# Reading a nanobody interface on HlyU

The surface this nanobody covers is a patch of strands and neighbouring loops on HlyU, a transcriptional activator from Maritalea. It mixes hydrophobic side chains with acidic and basic ones. The structures and binding effects described here, however plausible, are computed rather than measured.

Target sequence: MSFFKKLFGGGDKAESGPKILGETTVEGLRIVAIEMRAGQEYQLCGRIERTHENGDMDAVQFIRADKLTSADMAEKATLAKGEQIIRERGKTLFDGGENV

Starting nanobody: QVQLQESGGGLVQPGGSLRLSCAASGLTSSIFAMGWFRQAPGKEREFVAMIIVFGGNTDYADSVKGRFTISRDNGKNTVYLQMDSLKPEDTAVYYCAANYRGTDNFSPAEQYNSWGQGTQVTVSS

Backbone model:
């Protein structure tokens, strides 16, 4: 029986596959919390997206040195950071490079 | 719009290696993840591997784990599939694909917004 069908085998090690920890929408922008493992911790890693009417997407990513001890904490911290970035950058959020 | 171009396919003996490349152009800032799929004659297109552009997280189909490695060129929108220990069952057309919106599951082909034309890989004695 592959461990994939047995939910991690009860541990966090050796799990592969990218995950989205959560998402939210703030002022019409999608914030996505991305799982980025740093040993047994989670690094603060996210993306903010704006989808245009024609289906094209503007996106910026943000990564911080902060490390969180659980996926739940990483999700919450990442979504909060994304909202802070939206508030601080305002209209210029997508005017610069892809990293904020 | 994102355009994808594969290269690196060919004929190789069992146990051999190939490296596929996929170059993305156009609105590449839209890309969340890039992946490889393959389709053998008479079979459905199946997931092979994927990489998230931001941070480099990867996933692989069970059938290729430990033999195939996906990677990305920093500063360029090019991904590679290093295929080692090739077997006859790896014979297929390999397609590059790009996903724009993140998802919990990157295996379904329906999650990908843009596709290349494919490159043939043939593993035969």
């Amino acid at each position: 029986m592959s461990f994939f069908k047995k939910l991690f085998g009860g541990g966090d090690k050796a799990e592969s596959g990218p995950k989205i920890l959560g998402e939210t929408t703030v002022e019409g922008l999608r914030i996505v919390a991305i799982e980025m493992r740093a040993g047994q911790e989670y690094q603060l890693c996210g993306r903010i997206e704006r989808t245009h009417e024609n289906g094209d997407m503007d996106a910026v990513q943000f990564i911080r040195a902060d490390k969180l001890t659980s996926a739940d904490m990483a999700e919450k911290a990442t979504l909060a950071k994304g909202e802070q970035i939206i508030r601080e950058r305002g209209k210029t959020l997508f005017d610069g490079g892809e990293n904020v | 719009q994102v355009q994808l171009q594969e290269s690196g396919g060919g004929l190789v003996q069992p146990g051999g290696s190939l490296r596929l490349s996929c170059a993305a152009s156009g609105l590449t800032s839209s890309i969340f993840a890039m992946g490889w799929f393959r389709q053998a004659p008479g079979k459905e297109r199946e997931f092979v591997a994927m990489i998230i552009v931001f941070g480099g997280n990867t996933d692989y189909a069970d059938s290729v784990k430990g033999r195939f490695t996906i990677s990305r060129d920093n500063g360029k929108n090019t991904v590679y599939l290093q295929m080692d220990s090739l077997k006859p069952e790896d014979t297929a057309v390999y397609y590059c694909a790009a996903n724009y919106r993140g998802t919990d599951n990157f295996s379904p082909a329906e999650q990908y917004n843009s596709w290349g034309q494919g490159t043939q890989v043939t593993v035969s004695s």

Numbering runs sequentially along each chain, with no antibody scheme. Every swap is in the binder, and each round builds on the best design so far, which I call the working design.

## CDR1 and its neighbouring loops

Round 1 pairs S30Q in CDR1 with G55I in CDR2, and the binder is predicted to grip the target far better. Like the serine, Q30 hydrogen-bonds through its backbone to target R47 and also bonds to the backbone of target M57, but it adds packing against M57. I55 rests on target M36, which glycine only grazed, and binder F54 picks up target F62. Both larger side chains plausibly fill empty space, though this round cannot divide the credit. The pair enters the working design.

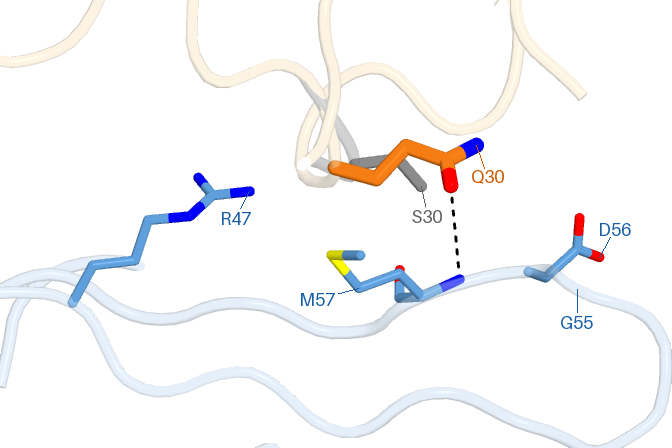
S30Q beside target R47, D56 and M57, with the old side chain in gray, the new one in orange and target residues in blue. These views use one predicted model apiece and draw its polar contacts as dashes; some don't hold up in repeat predictions, and the text doesn't count them.

Round 2 combines F54L in CDR2 with Y100S in CDR3, and predicted binding is much weaker. In the working design, the F54 ring lies against target C45, Q61, F62 and I63, while the backbone of Y100 bonds to target R47. The variant has no reliable pose. Two aromatic rings go at once, so I cannot blame either loss alone.

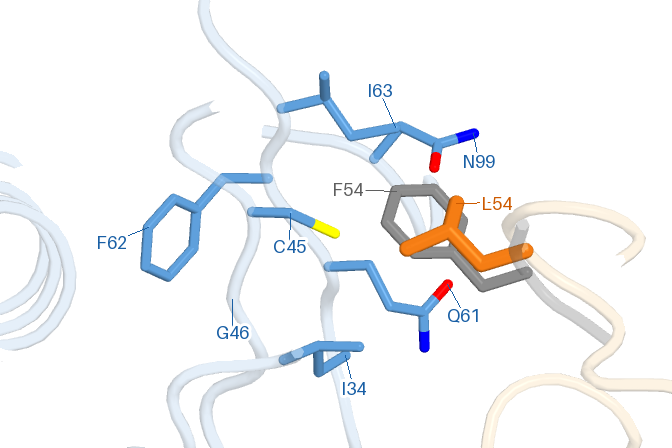
F54L with target C45, Q61, F62 and I63.

Round 3 tries F32T in CDR1 and T58L in CDR2, for a large loss in computed affinity. F32 normally packs against target I34 and R47, whereas T58 only brushes target P18. The variant cannot be placed with confidence. I suspect the small, polar threonine at 32, since it replaces the more involved residue, but the swaps are not separated.

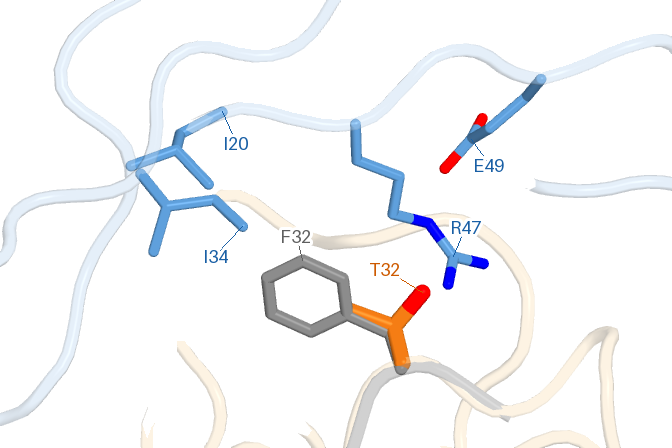
F32T laid onto the working design's pose, near target I20, I34 and R47.

With Q30S and F32L, both in CDR1, the round 4 binder is predicted to hold far less well. These swaps remove the glutamine that lies on target M57 and the ring that meets target I34 and R47. Leucine keeps position 32 hydrophobic, yet no dependable binding mode emerges for the pair.

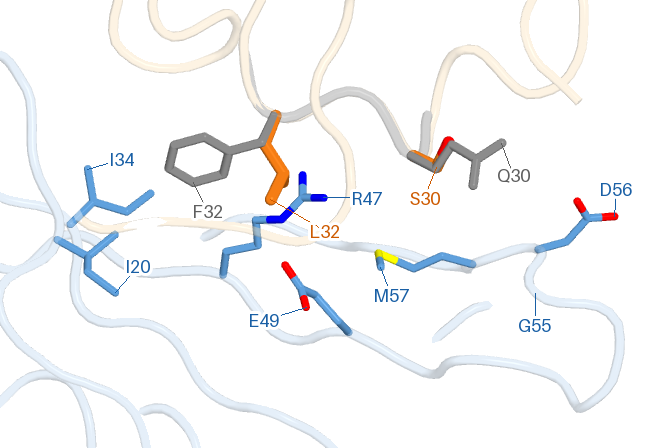
Q30S and F32L overlaid on the working design's pose, with target I34, R47 and M57.

The round 5 variant, F32I plus R101L in CDR3, is expected to bind much more weakly. R101 ordinarily forms a salt bridge with target E49, packs on target R30 and M57, and bonds to R30 through its backbone. Leucine cannot pair with an acid, and isoleucine lacks the flat face of F32. Either could explain why the pose becomes uncertain.

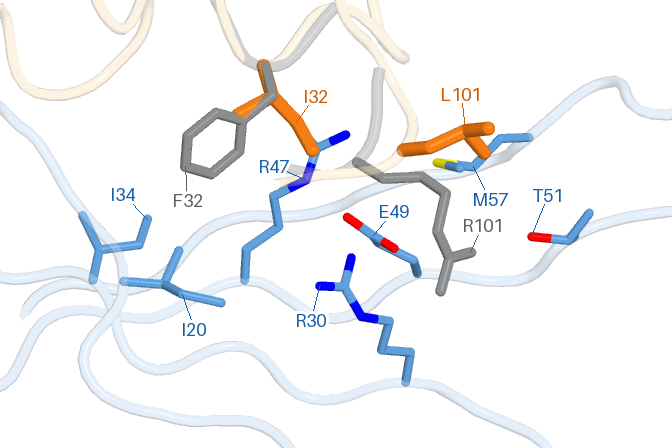
R101L and F32I superimposed on the working design's pose, near target R30, I34, R47 and E49.

Round 6 tests F32L alone, and computed affinity drops sharply. With no convincing pose even for this single swap, hydrophobicity by itself looks insufficient. A phenyl ring can cover target I34 while lying along the flat end of target R47, which a branched aliphatic side chain probably does poorly. That fits the threonine and isoleucine variants too.

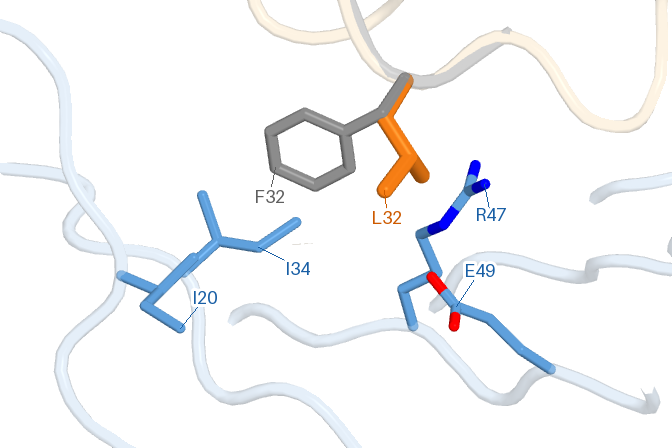
F32L laid onto the working design's pose, beside target I20, I34 and R47.

## The target's N-terminal loop and central strands

With D104M in CDR3, the round 7 binder is predicted to grip about as well as before. The aspartate skims target P18, K19 and I20, and methionine packs properly on P18 and I20. However, binder M50, I52 and N57 all let go of P18, while binder I52 and F106 find target K19 and binder D59 bonds to target S16. This looks like an even trade, and the working design keeps D104.

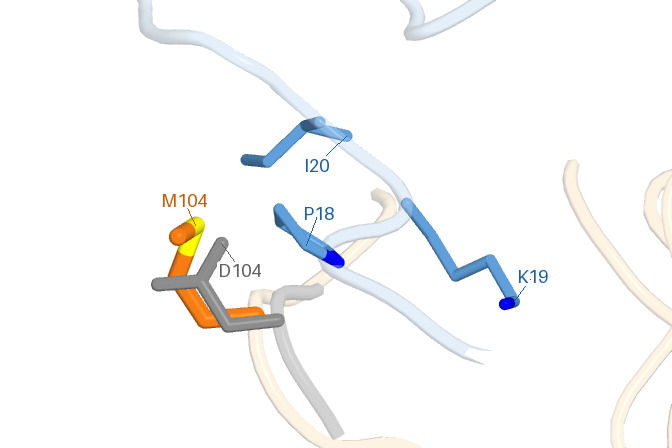
D104M alongside target P18, K19 and I20.

Round 8 puts F54L and I55P together in CDR2, and the variant is expected to bind more weakly. L54 still reaches target Q61 and I63 but loses C45 and F62. P55 keeps target M36 and adds I34 and C45, while binder R101 loses its backbone bond to target R30. The proline's extra packing apparently fails to offset the other changes. Still, L54 can support a pose here, which hints that Y100S contributes to the round 2 result.

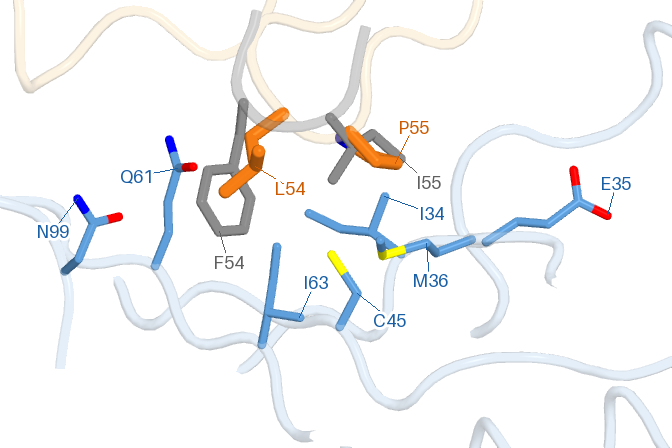
F54L and I55P with target I34, M36, C45, Q61 and I63.

Round 9 makes R101S alone in CDR3, with a large loss in predicted affinity. The complex no longer has a trustworthy pose. Serine is too short to replace the packing on target R30 and M57, and it has no charge for target E49. Arginine seems to earn its place despite sitting close to the like charge of R30.

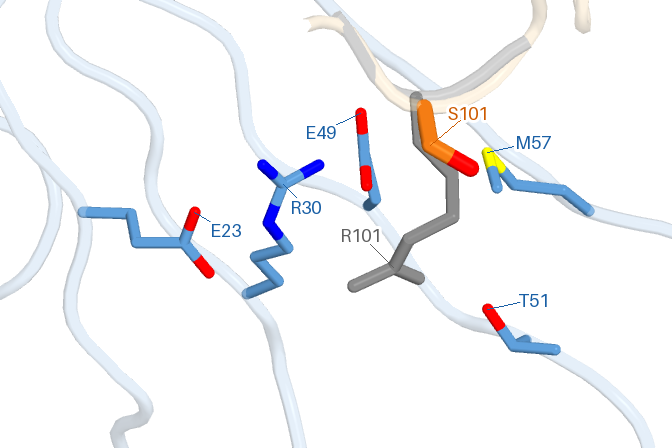
R101S overlaid on the working design's pose, near target E23, R30, E49 and M57.

With Q30S alone, round 10 returns this CDR1 position to serine, and the modelled grip is worse. The hydrogen bonds to target R47 and M57 survive, but the packing on M57 disappears. So glutamine does contribute in its own right, most likely because it is long enough to lie against the methionine.

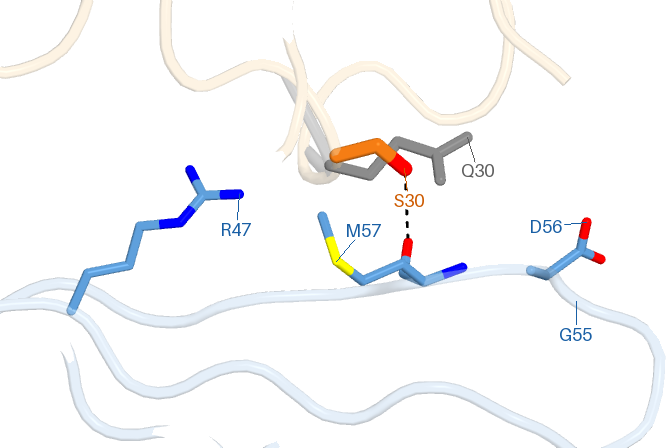
Q30S next to target R47, D56 and M57.

The round 11 variant carries M50Y and D59W in CDR2 and is expected to bind less well. Y50 keeps the methionine's packing on target P18 and adds a hydrogen bond to its backbone. W59 extends the aspartate's contact with target G17 and P18 to S16, and binder Y100 gains target M57. These added contacts do not explain the decline.

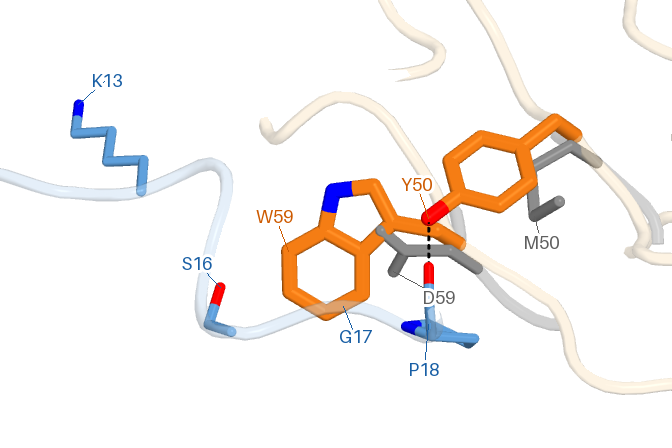
D59W and M50Y beside target S16, G17 and P18.

Round 12 joins Q30T in CDR1 to F54S in CDR2, and computed affinity falls a long way. T30 retains only the backbone bond to target R47, giving up M57. S54 hydrogen-bonds to target Q61 in place of the ring's broad packing. Binder L27 also leaves target D56, and R101 loses its bridge to target E49. New contacts from binder D59 and G102 apparently cannot make up for shrinking both side chains.

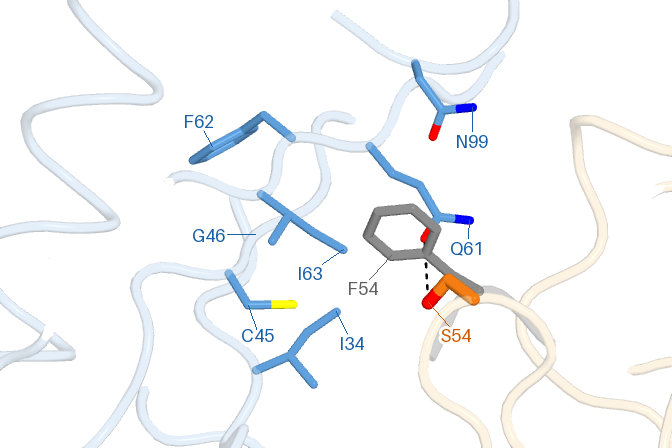
F54S with target C45, Q61, F62 and I63.

With I55R in CDR2, the round 13 binder is predicted to grip far worse. Arginine still touches target M36 and even reaches C45, but its neighbour F54 loses target F62. My reading is that a long, charged side chain with no salt-bridge partner suits this hydrophobic spot poorly and disturbs the ring next door.

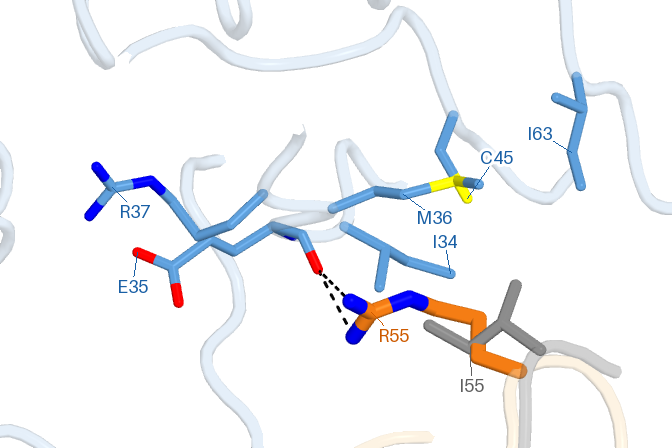
I55R among target I34, M36, C45 and I63.

## Charged patches and the CDR3 footprint

Round 14 introduces L27K in CDR1, and the variant is expected to bind more strongly. Leucine merely packs on target D56, whereas lysine forms a salt bridge with target D58 and a hydrogen bond to the backbone of M57. A positive charge plausibly suits this acidic stretch better.

CDR3 adjusts as well: Y100 packs on target M57, and the G102 backbone bonds to target R30 and E49. R101 gives up its own bonds to those residues and now pairs with target E23. K27 joins the working design.

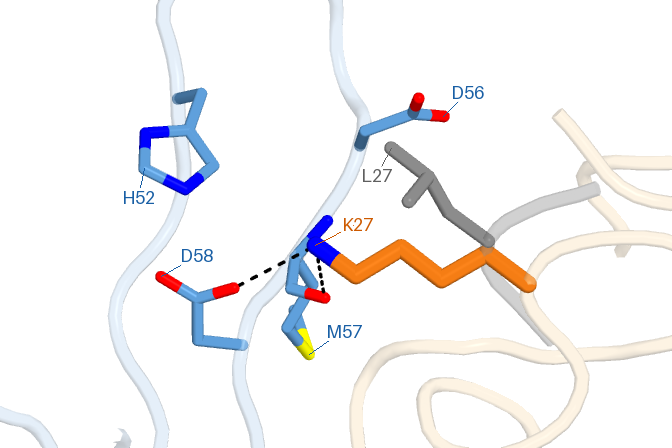
L27K beside target D56, M57 and D58.

Round 15 combines D59E in CDR2 with R101D in CDR3, for a steep loss in predicted affinity and no credible pose. D59 hardly touches target G17, so lengthening it seems the lesser change. Aspartate at 101 reverses the charge that pairs with target E23 and shortens the side chain lying on target R30 and M57. Given R101S, it is the likelier cause.

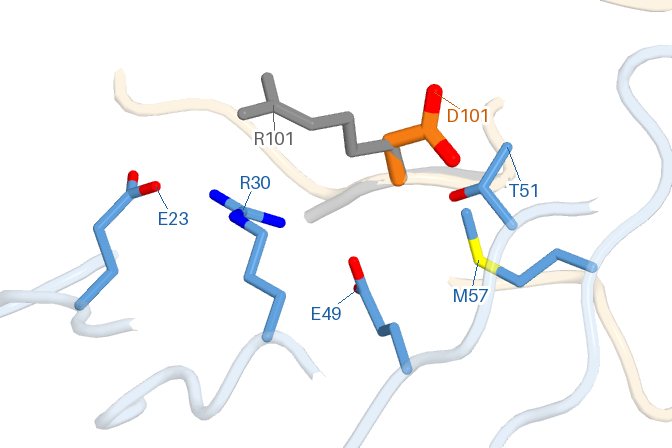
R101D laid onto the working design's pose, near target E23, R30, E49 and M57.

With D59L in CDR2 and F106N in CDR3, the round 16 binder is predicted to hold much less well. L59 packs on target E15 instead of grazing G17, and neither residue at 106 has a consistent target contact. The binder nevertheless shifts, losing the bonds from its G102 to target E49 and from its D104 to the backbone of target I20. F106 might support the shape of CDR3, but the contacts do not settle that.

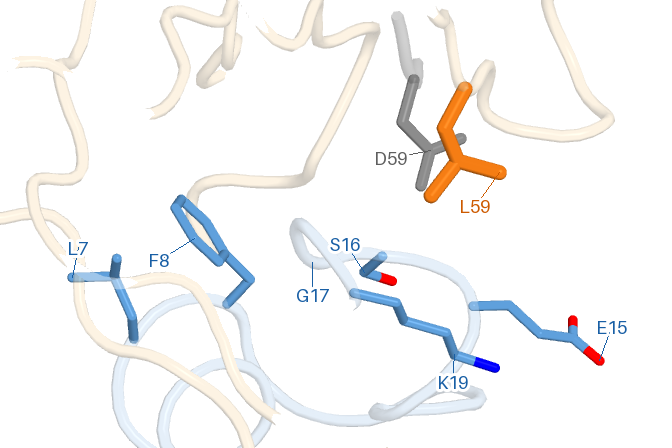
D59L near target E15, S16 and G17.

The round 17 variant, G102Y in CDR3, is expected to bind far more weakly. Tyrosine packs on target I20 and V32, but the glycine's backbone bonds to target R30 and E49 vanish. The pose moves, and binder Y100 comes off target M57. Glycine probably allows a close backbone approach that a bulky ring prevents.

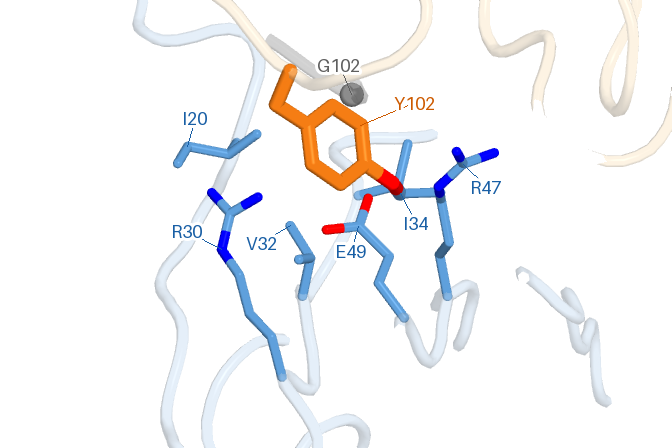
G102Y with target I20, R30, V32 and E49.

## The whole interface

The best design overall is the one from round 14, carrying L27K, S30Q and G55I. It has a confidently modelled interface and is predicted to bind far better than the starting nanobody.

Final sequence: QVQLQESGGGLVQPGGSLRLSCAASGKTSQIFAMGWFRQAPGKEREFVAMIIVFIGNTDYADSVKGRFTISRDNGKNTVYLQMDSLKPEDTAVYYCAANYRGTDNFSPAEQYNSWGQGTQVTVSS

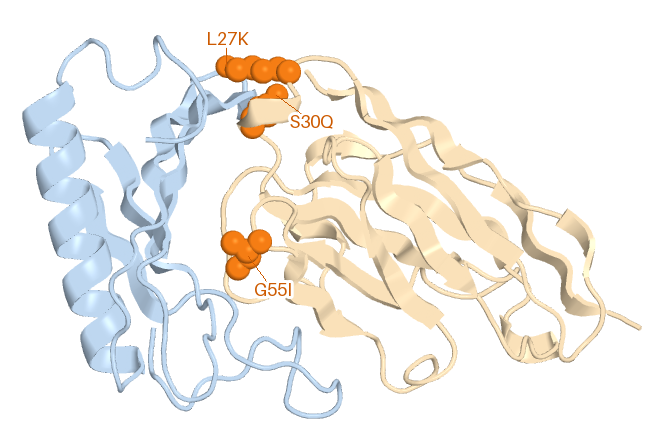
The final complex, with the target in pale blue, the binder in pale orange and the side chains that differ from the start as orange spheres.

In CDR1, the predictions favor lysine at 27 for target D58, glutamine at 30 for target M57, and phenylalanine at 32 against target I20, I34 and R47. In CDR2, they favor hydrophobic isoleucine at 55 on target M36. Keeping F54 on target C45, Q61 and I63 also looks sensible, although it is never changed alone. In CDR3, they favor a long, positive arginine at 101 near target E23 and E49, and glycine at 102 for backbone bonding. Y100 is worth retaining on weaker evidence.

The predictions argue against shrinking binder positions 30, 32 or 101, putting arginine at 55, or adding bulk at 102. Extra packing on the target's loop around P18 brings no computed gain in the variants tried. This target seems to want side chains matched in shape and charge to its strands, with room left for the binder's backbone to hydrogen-bond.